Substitutions in a minibinder against Escherichia coli serine/threonine-protein phosphatase 1

A helical tryptophan, with arginines and a histidine for neighbours, was the most distinctive residue of the site examined on serine/threonine-protein phosphatase 1 from Escherichia coli. Loops contributed two more tryptophans to this surface.

Target sequence: MKQPAPVYQRIAGHQWRHIWLSGDIHGCLEQLRRKLWHCRFDPWRDLLISVGDVIDRGPQSLRCLQLLEQHWVCAVRGNHEQMAMDALASQQMSLWLMNGGDWFIALADNQQKQAKTALEKCQHLPFILEVHSRTGKHVIAHADYPDDVYEWQKDVDLHQVLWSRSRLGERQKGQGITGADHFWFGHTPLRHRVDIGNLHYIDTGAVFGGELTLVQLQ

Starting binder, 69 residues: MSEEIRKIREKAKKKQEERPEYAEVVEEAFWDLALFGEDPTESQEKLLNEEERKDLKILVKAVKERLKK

The predicted pose of the binder on its target:
């Protein structure tokens, strides 16, 4: 009955005026609004892409989750969306709650139903977005692309796509990934964004007192 | 896009330093309406002077008209 979510999805950049990419939001809707305002974002002409982790820890997780339903928003799946879906499917909440899922328990019953419905839709979020922009080919994944050669539809370890920090930990070796012009990741909170060759790590800790990073891809 | 939405959002950005309340209310109201269909609150309106409230009414009408399409 239900089809598995596509692992890869393509975005044709020519359909949009500007394309903006956000680091991990974690419920920080007010920071996101201020960033969109400063860049003059137009939801009828521009696209916002999220690296995932739009929920958990921060104060407006439900509203950020509902943001994913807008046609001017695209996202890759983050490990927090996967933890939430796994918790609801298995009715085993411990891992999610230990990782900032407590906002769900605090919701009133009608809001919990809204949240469950929106979280079930996260099963349709791709793990990898390939963006064809006027300035090049961009690949977006939540934590990592676990191969040094990117190819469209290549079979890769999806657990590493959501969770891996090992490539960032080995950054002194300095090698990029071939097959696209730029690779964008979140997941690991950093004081400032880190760029290593064509690899860009843009989780700048919005929910931990940092500044949300918003990047213009076109 | 509606010219009124663009003009009011631009005006608010230019006034960020002079009238941060106006700038912030305009963007909050725009996003709440565009995302959730929620009208501006009385608290937001109370932060605005008479001219700014007129701008907000124009913005709300323009966003609602855009959402119908």
């Amino acid at each position: 009955m239900k089809q598995p979510a596509p692992v890869y999805q393509r975005i044709a950049g020519h359909q949009w005026r500007h394309i903006w990419l956000s680091g991990d939001i974690h419920g920080c809707l007010e920071q996101l609004r201020r960033k969109l305002w400063h860049c003059r974002f137009d939801p009828w002409r521009d696209l916002l892409i999220s690296v995932g982790d739009v929920i958990d820890r921060g104060p407006q997780s439900l509203r950020c989750l509902q943001l994913l339903e807008q046609h001017w928003v695209c996202a890759v799946r983050g490990n927090h969306e996967q933890m939430a879906m796994d918790a609801l499917a298995s009715q085993q909440m411990s891992l999610w709650l230990m990782n900032g899922g407590d906002w769900f328990i605090a919701l009133a019953d009608n809001q919990q139903k809204q949240a469950k419905t929106a979280l079930e839709k996260c099963q349709h979020l791709p793990f990898i977005l390939e963006v064809h922009s006027r300035t090049g080919k961009h690949v977006i994944a939540h934590a990592d692309y676990p191969d040094d050669v990117y190819e469209w539809q290549k079979d890769v370890d999806l657990h590493q796509v959501l969770w891996s920090r090992s490539r960032l930990g080995e950054r002194q070796k300095g090698q990029g990934i071939t097959g696209a012009d730029h690779f964008w990741f979140g997941h690991t909170p950093l004081r400032h964004r880190v760029d290593i060759g064509n690899l860009h790590y843009i989780d700048t800790g919005a929910v931990f007192g940092g500044e949300l990073t918003l990047v213009q891809l076109q | 896009m509606s010219e009124e939405i663009r003009k009011i959002r631009e005006k608010a950005k230019k006034k960020q330093e002079e009238r941060p309340e106006y700038a912030e209310v305009v963007e909050e109201a725009f996003w709440d309406l565009a995302l959730f269909g929620e009208d501006p609150t009385e608290s937001q309106e109370k932060l605005l002077n008479e001219e700014e409230r007129k701008d907000l009414k124009i913005l709300v009408k323009a966003v609602k008209e855009r959402l119908k399409k």

Each round made one or two substitutions in the running best and compared the variant with it. All structures and outcomes were computational predictions, and none was measured in an assay.

Round 1 combined Q16E in the binder's first helix with L35I in its second. The starting design could not be placed reliably on the target, so the old residues had no assignable contacts. Predicted affinity was far higher, and both substitutions were kept. E16 hydrogen-bonded to target H38, while I35 lay against target L67 and W72 and made a backbone hydrogen bond to target Q70. The branched isoleucine may have suited that hydrophobic patch, although neither substitution was tested alone.

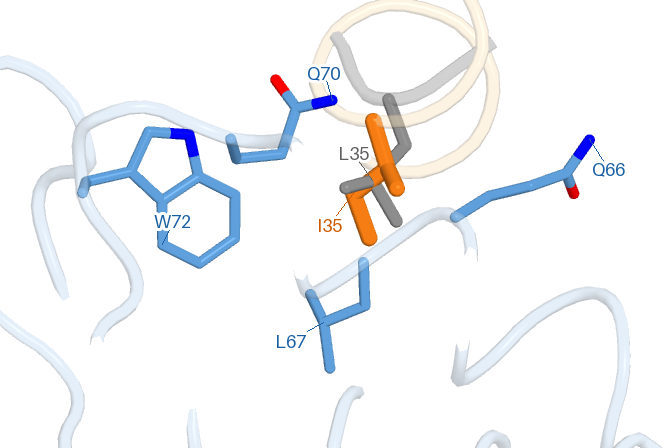
L35I beside target Q66, L67, Q70 and W72, with the old side chain gray, the new one orange and target residues blue. Only one of the repeated predictions is pictured each time, with dashes for its possible hydrogen bonds; the text goes by what most predictions agree on, which may be fewer bonds.

Round 2 tested E16I, replacing the glutamate that hydrogen-bonded to target H38. Predicted affinity was essentially unchanged, and E16 stayed. The isoleucine found no stable partner, although binder K13 now rested against target H38. The hydrogen bond thus appeared dispensable, which pointed indirectly to L35I as the larger contributor in round 1.

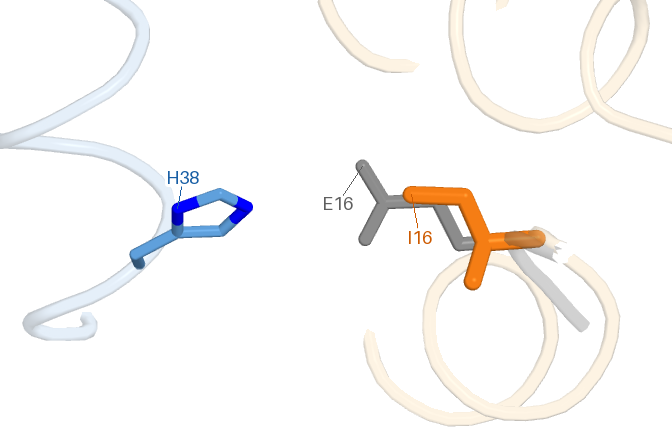
E16I beside target H38.

In round 3, A34V enlarged a second-helix residue that had only grazed target Q70 and W72. The substitution was predicted to improve binding slightly and was carried forward. Valine nestled against target P43, W44 and W72, so its two extra methyl groups probably filled space between these rings that alanine had left open.

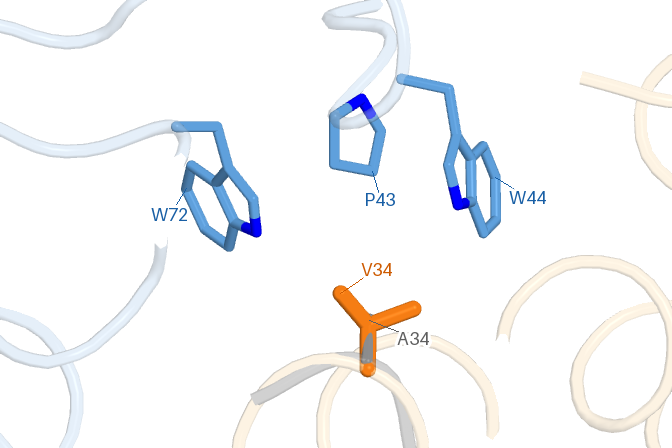
A34V with target P43, W44 and W72.

Round 4 introduced V26M at a second-helix position that leaned on W37, the target's helical tryptophan. There was no appreciable change in predicted binding, and V26 was retained. Methionine met the same tryptophan, suggesting that a longer, more flexible chain had little to add there.

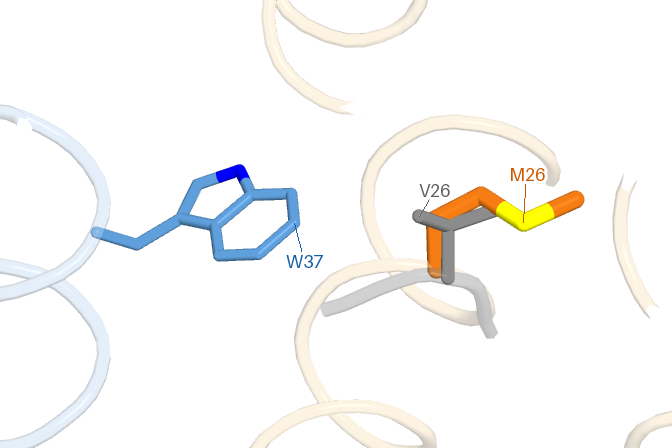
V26M next to target W37.

Round 5 paired F36Y in the second helix with R66I in the fourth. Binder F36 had contacted target L29, R63 and Q66, and binder R66 had lain against target W44. Predicted affinity stayed level, and neither substitution was kept. Tyrosine still reached target L29 and R63 and hydrogen-bonded to the backbone of the latter, while isoleucine maintained the contact with target W44. Each seemed to do roughly the job of the residue it replaced.

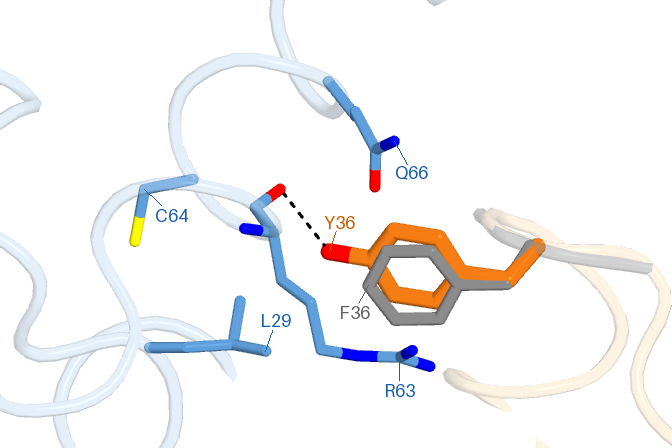
F36Y among target L29, R63, C64 and Q66.

E28Q and R66A were made together in round 6. Binder E28, in the second helix, had sat near the similarly charged target E30, and binder R66 had touched target W44. The pair was predicted to have little effect on binding and was set aside. Glutamine removed the like-charge pairing but only brushed target R33, and alanine still reached target W44. Any repulsion may have been weak, and position 66 did not appear to need a long side chain.

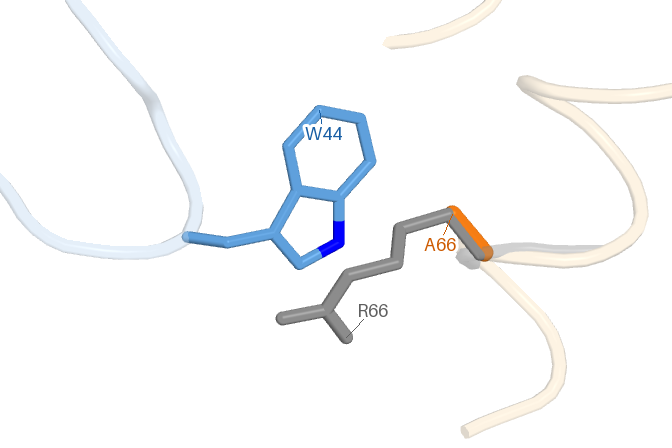
R66A beside target W44.

Round 7 combined R9M in the first helix with E38D in a binder loop. R9 had rested on target W37 and R40 and hydrogen-bonded to the backbone of target F41, while E38 had formed a salt bridge with target R63. Predicted affinity was lower, so the running best stood. Methionine retained only the contact with target W37, aspartate preserved the salt bridge, and binder F30 came away from target W37. The cost could have arisen from methionine, from the shorter reach of aspartate, or from both.

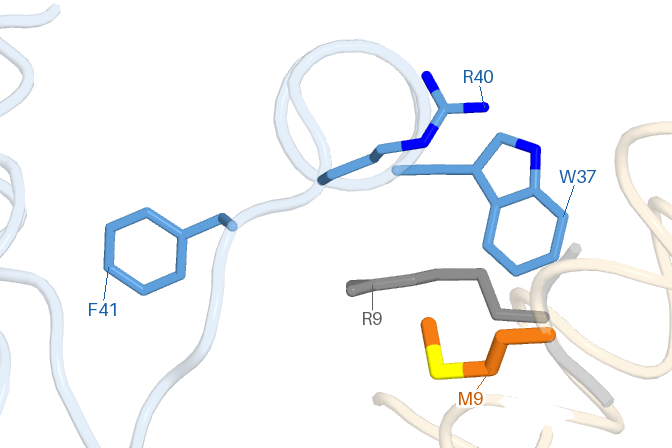
R9M with target W37, R40 and F41.

Round 8 applied V26I to the binder valine adjoining target W37. The variant matched the running best in predicted affinity and was not adopted. Isoleucine touched the same ring, as methionine had, so valine was apparently large enough for this contact.

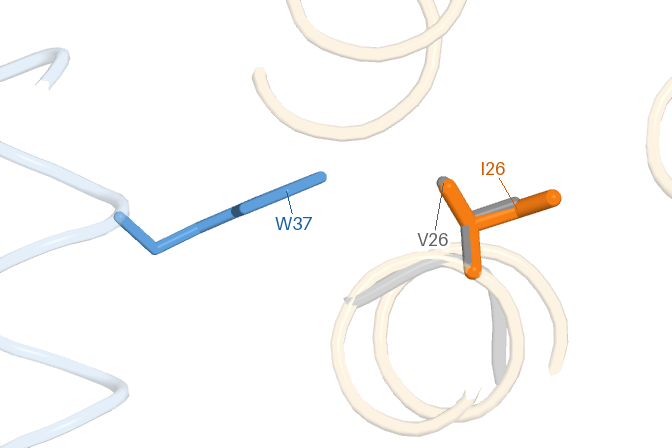
V26I next to target W37.

In round 9, M1V altered the binder's N-terminal residue, which had contacted target D42 and W44 and made a backbone hydrogen bond to the former. Modelled binding was about the same, and M1 remained. Valine made no persistent contact, while binder V63 now met target W44. Chain ends are often mobile, which may explain why the lost contacts counted for little.

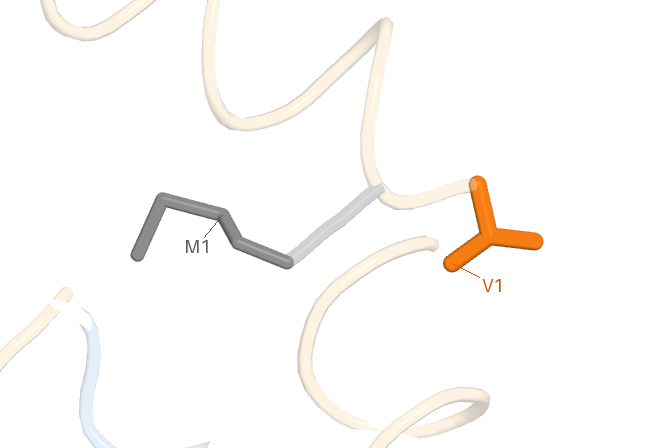
M1V, with the old binder laid onto the new pose and no target residue near enough to be drawn.

Round 10 changed two first-helix residues through R9L and K13Q. R9 had engaged target W37, R40 and F41, while K13 had hydrogen-bonded to the backbone of target H38 and sat near the positive charge of target R40. Predicted affinity was comparable, and both substitutions were dropped. Leucine touched only target W37, whereas glutamine contacted target W37 and R40, hydrogen-bonding to R40 and to the W37 backbone. These gains may have offset losses, including the salt bridge from binder E10 to target R40.

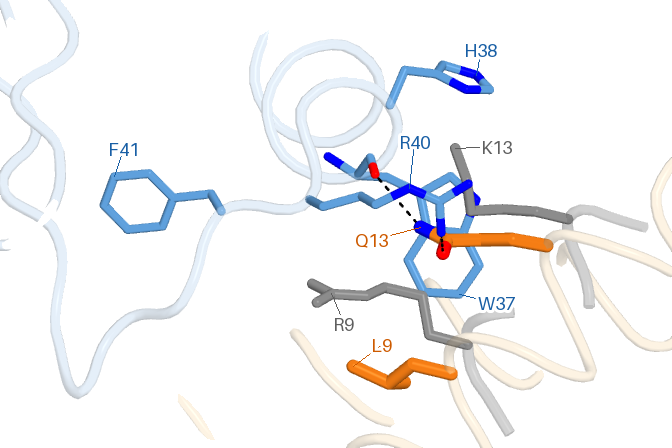
K13Q and R9L with target W37, H38, R40 and F41.

Round 11 tested K13L alone, replacing the lysine that bonded to the backbone of target H38 and lay near target R40. Predicted affinity was higher, and this variant became the running best. Leucine settled against target W37, H38 and R40, and binder E24 gained a salt bridge to target R34. The likely benefit was nonpolar packing in place of a positive charge beside an arginine. Removing the charge may not have sufficed, since glutamine had brought no gain, although it had been accompanied by R9L.

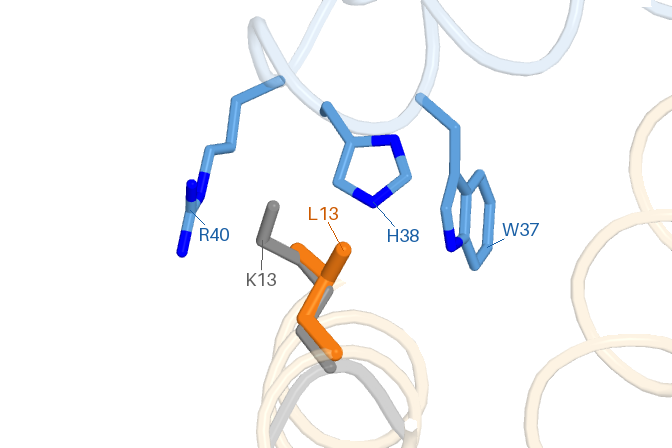
K13L among target W37, H38 and R40.

In round 12, R9I replaced the binder arginine that lay along target W37 and R40 and by then hydrogen-bonded to the backbones of target R40 and F41. The substitution was predicted neither to improve nor to impair binding, and R9 stayed. Isoleucine kept only the contact with target W37. The arginine's hydrogen bonds therefore seemed unnecessary here, making their loss a doubtful explanation for round 7.

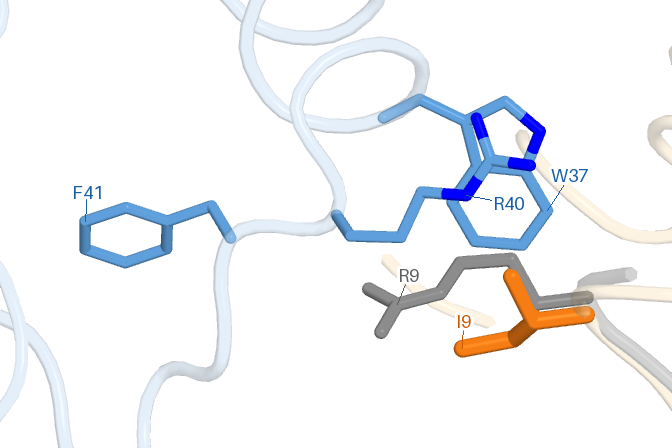
R9I with target W37, R40 and F41.

Round 13 made E27N in the second helix. The glutamate had contacted target R33, R34 and W37, with a salt bridge to R33 and a hydrogen bond to the R34 backbone. Predicted affinity held steady, and the substitution was not kept. Asparagine touched only target W37, while binder W31 gained contacts with target F41 and P43. That packing may have compensated, or the salt bridge may have been worth little, as is common on exposed surfaces.

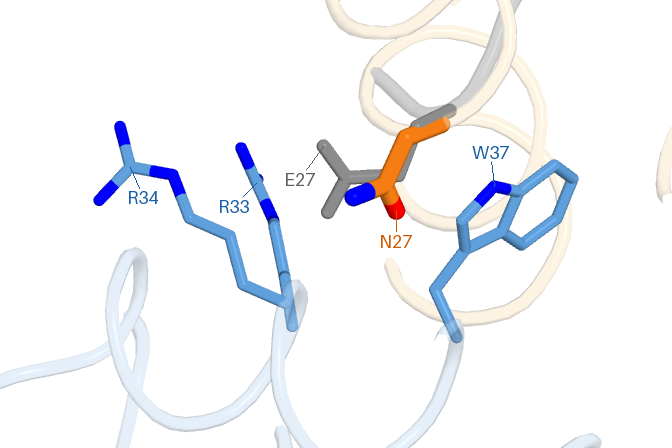
E27N beside target R33, R34 and W37.

Round 14 joined R9Y with R66E. The first of these binder arginines had engaged target W37, R40 and F41, and the second target W44. With predicted binding much the same, the running best was retained. Tyrosine lay against target W37 and R40 and hydrogen-bonded to the backbones of target W37 and F41. Glutamate still touched target W44 and added a backbone hydrogen bond to it. Both positions appeared to tolerate quite different chemistries.

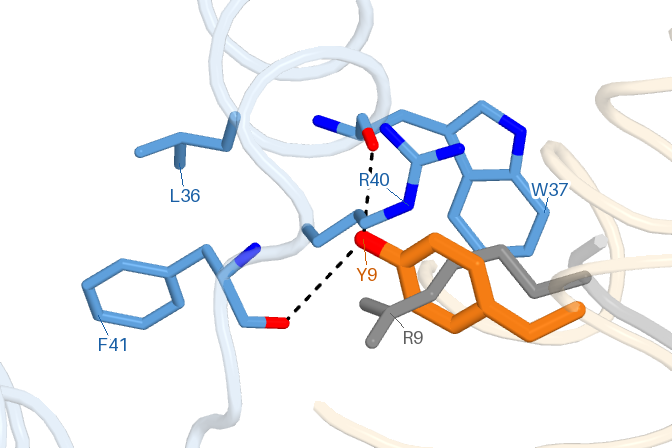
R9Y with target L36, W37, R40 and F41.

In round 15, F36N put a small amide in place of the binder ring that contacted target L29, R63 and Q66. Predicted affinity was similar, and F36 remained. Asparagine hydrogen-bonded to target R63 and Q66, and binder D32 formed salt bridges with target R33 and R63. Polar contacts plausibly stood in for aromatic packing on this partly polar patch.

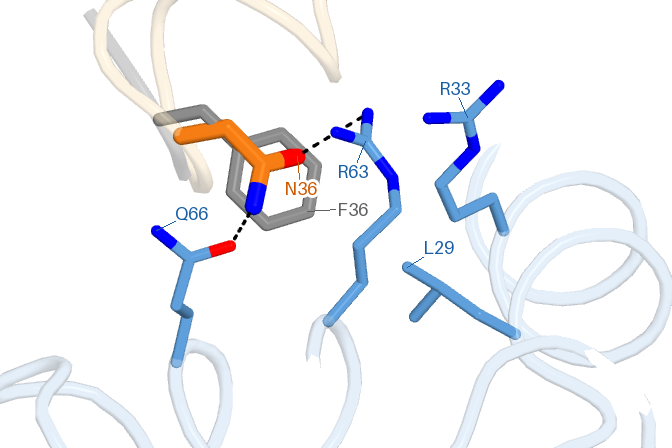
F36N among target L29, R33, R63 and Q66.

Round 16 tested E16Y, where the binder glutamate had both touched and hydrogen-bonded to target H38. The prediction for binding hardly moved, and E16 was kept. Tyrosine spread across target R34, W37 and H38, but the hydrogen bond disappeared, as did the salt bridge between binder E24 and target R34. The broader contact may simply have balanced those losses.

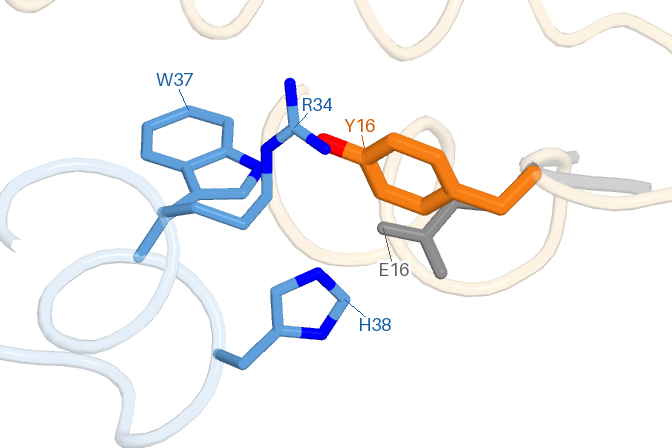
E16Y beside target R34, W37 and H38.

The best design overall was the round 11 variant, carrying K13L, Q16E, A34V and L35I. Its interface was modelled with confidence, and its predicted affinity was far higher than that of the starting design.

Best binder sequence: MSEEIRKIREKALKKEEERPEYAEVVEEAFWDLVIFGEDPTESQEKLLNEEERKDLKILVKAVKERLKK

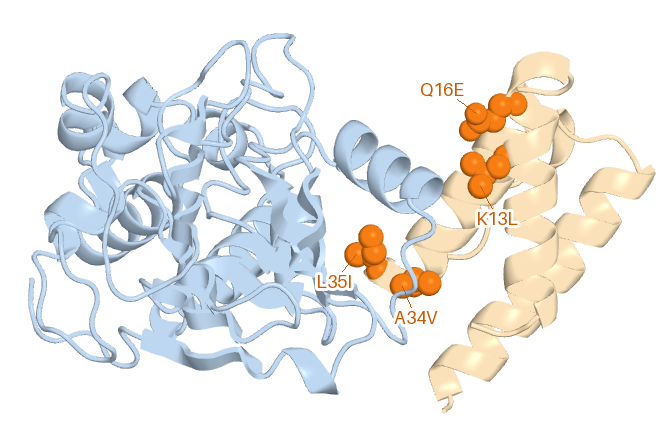
The whole final complex, with the target pale blue, the binder pale orange and side chains that differ from the start as orange spheres.

Taken together, the predictions favored aliphatic side chains fitted around the target's tryptophans. Leucine at binder position 13 covered target W37, H38 and R40 and gave the clearest gain from a single substitution. Valine at 34 added a slight gain against target P43, W44 and W72. Isoleucine at 35 met target L67 and W72, sharing credit for the largest gain with Q16E. Binder F30 and W31 supplied further aromatic packing, on target W37, P43 and W44 and on target R33, L36 and W72 respectively, but were never varied.

The surrounding binder positions were more permissive. Glutamates at 10, 24, 27, 28 and 38 paired with target arginines, although the salt bridge at 27 could be spared. Positions 1, 16, 36 and 66 accepted other side chains, position 9 accepted isoleucine, and nothing was gained by enlarging valine 26. The predictions favored avoiding lysine at 13 beside target R40, the starting pair of Q16 and L35, the combination of R9M with E38D and, more mildly, a residue as small as alanine at 34.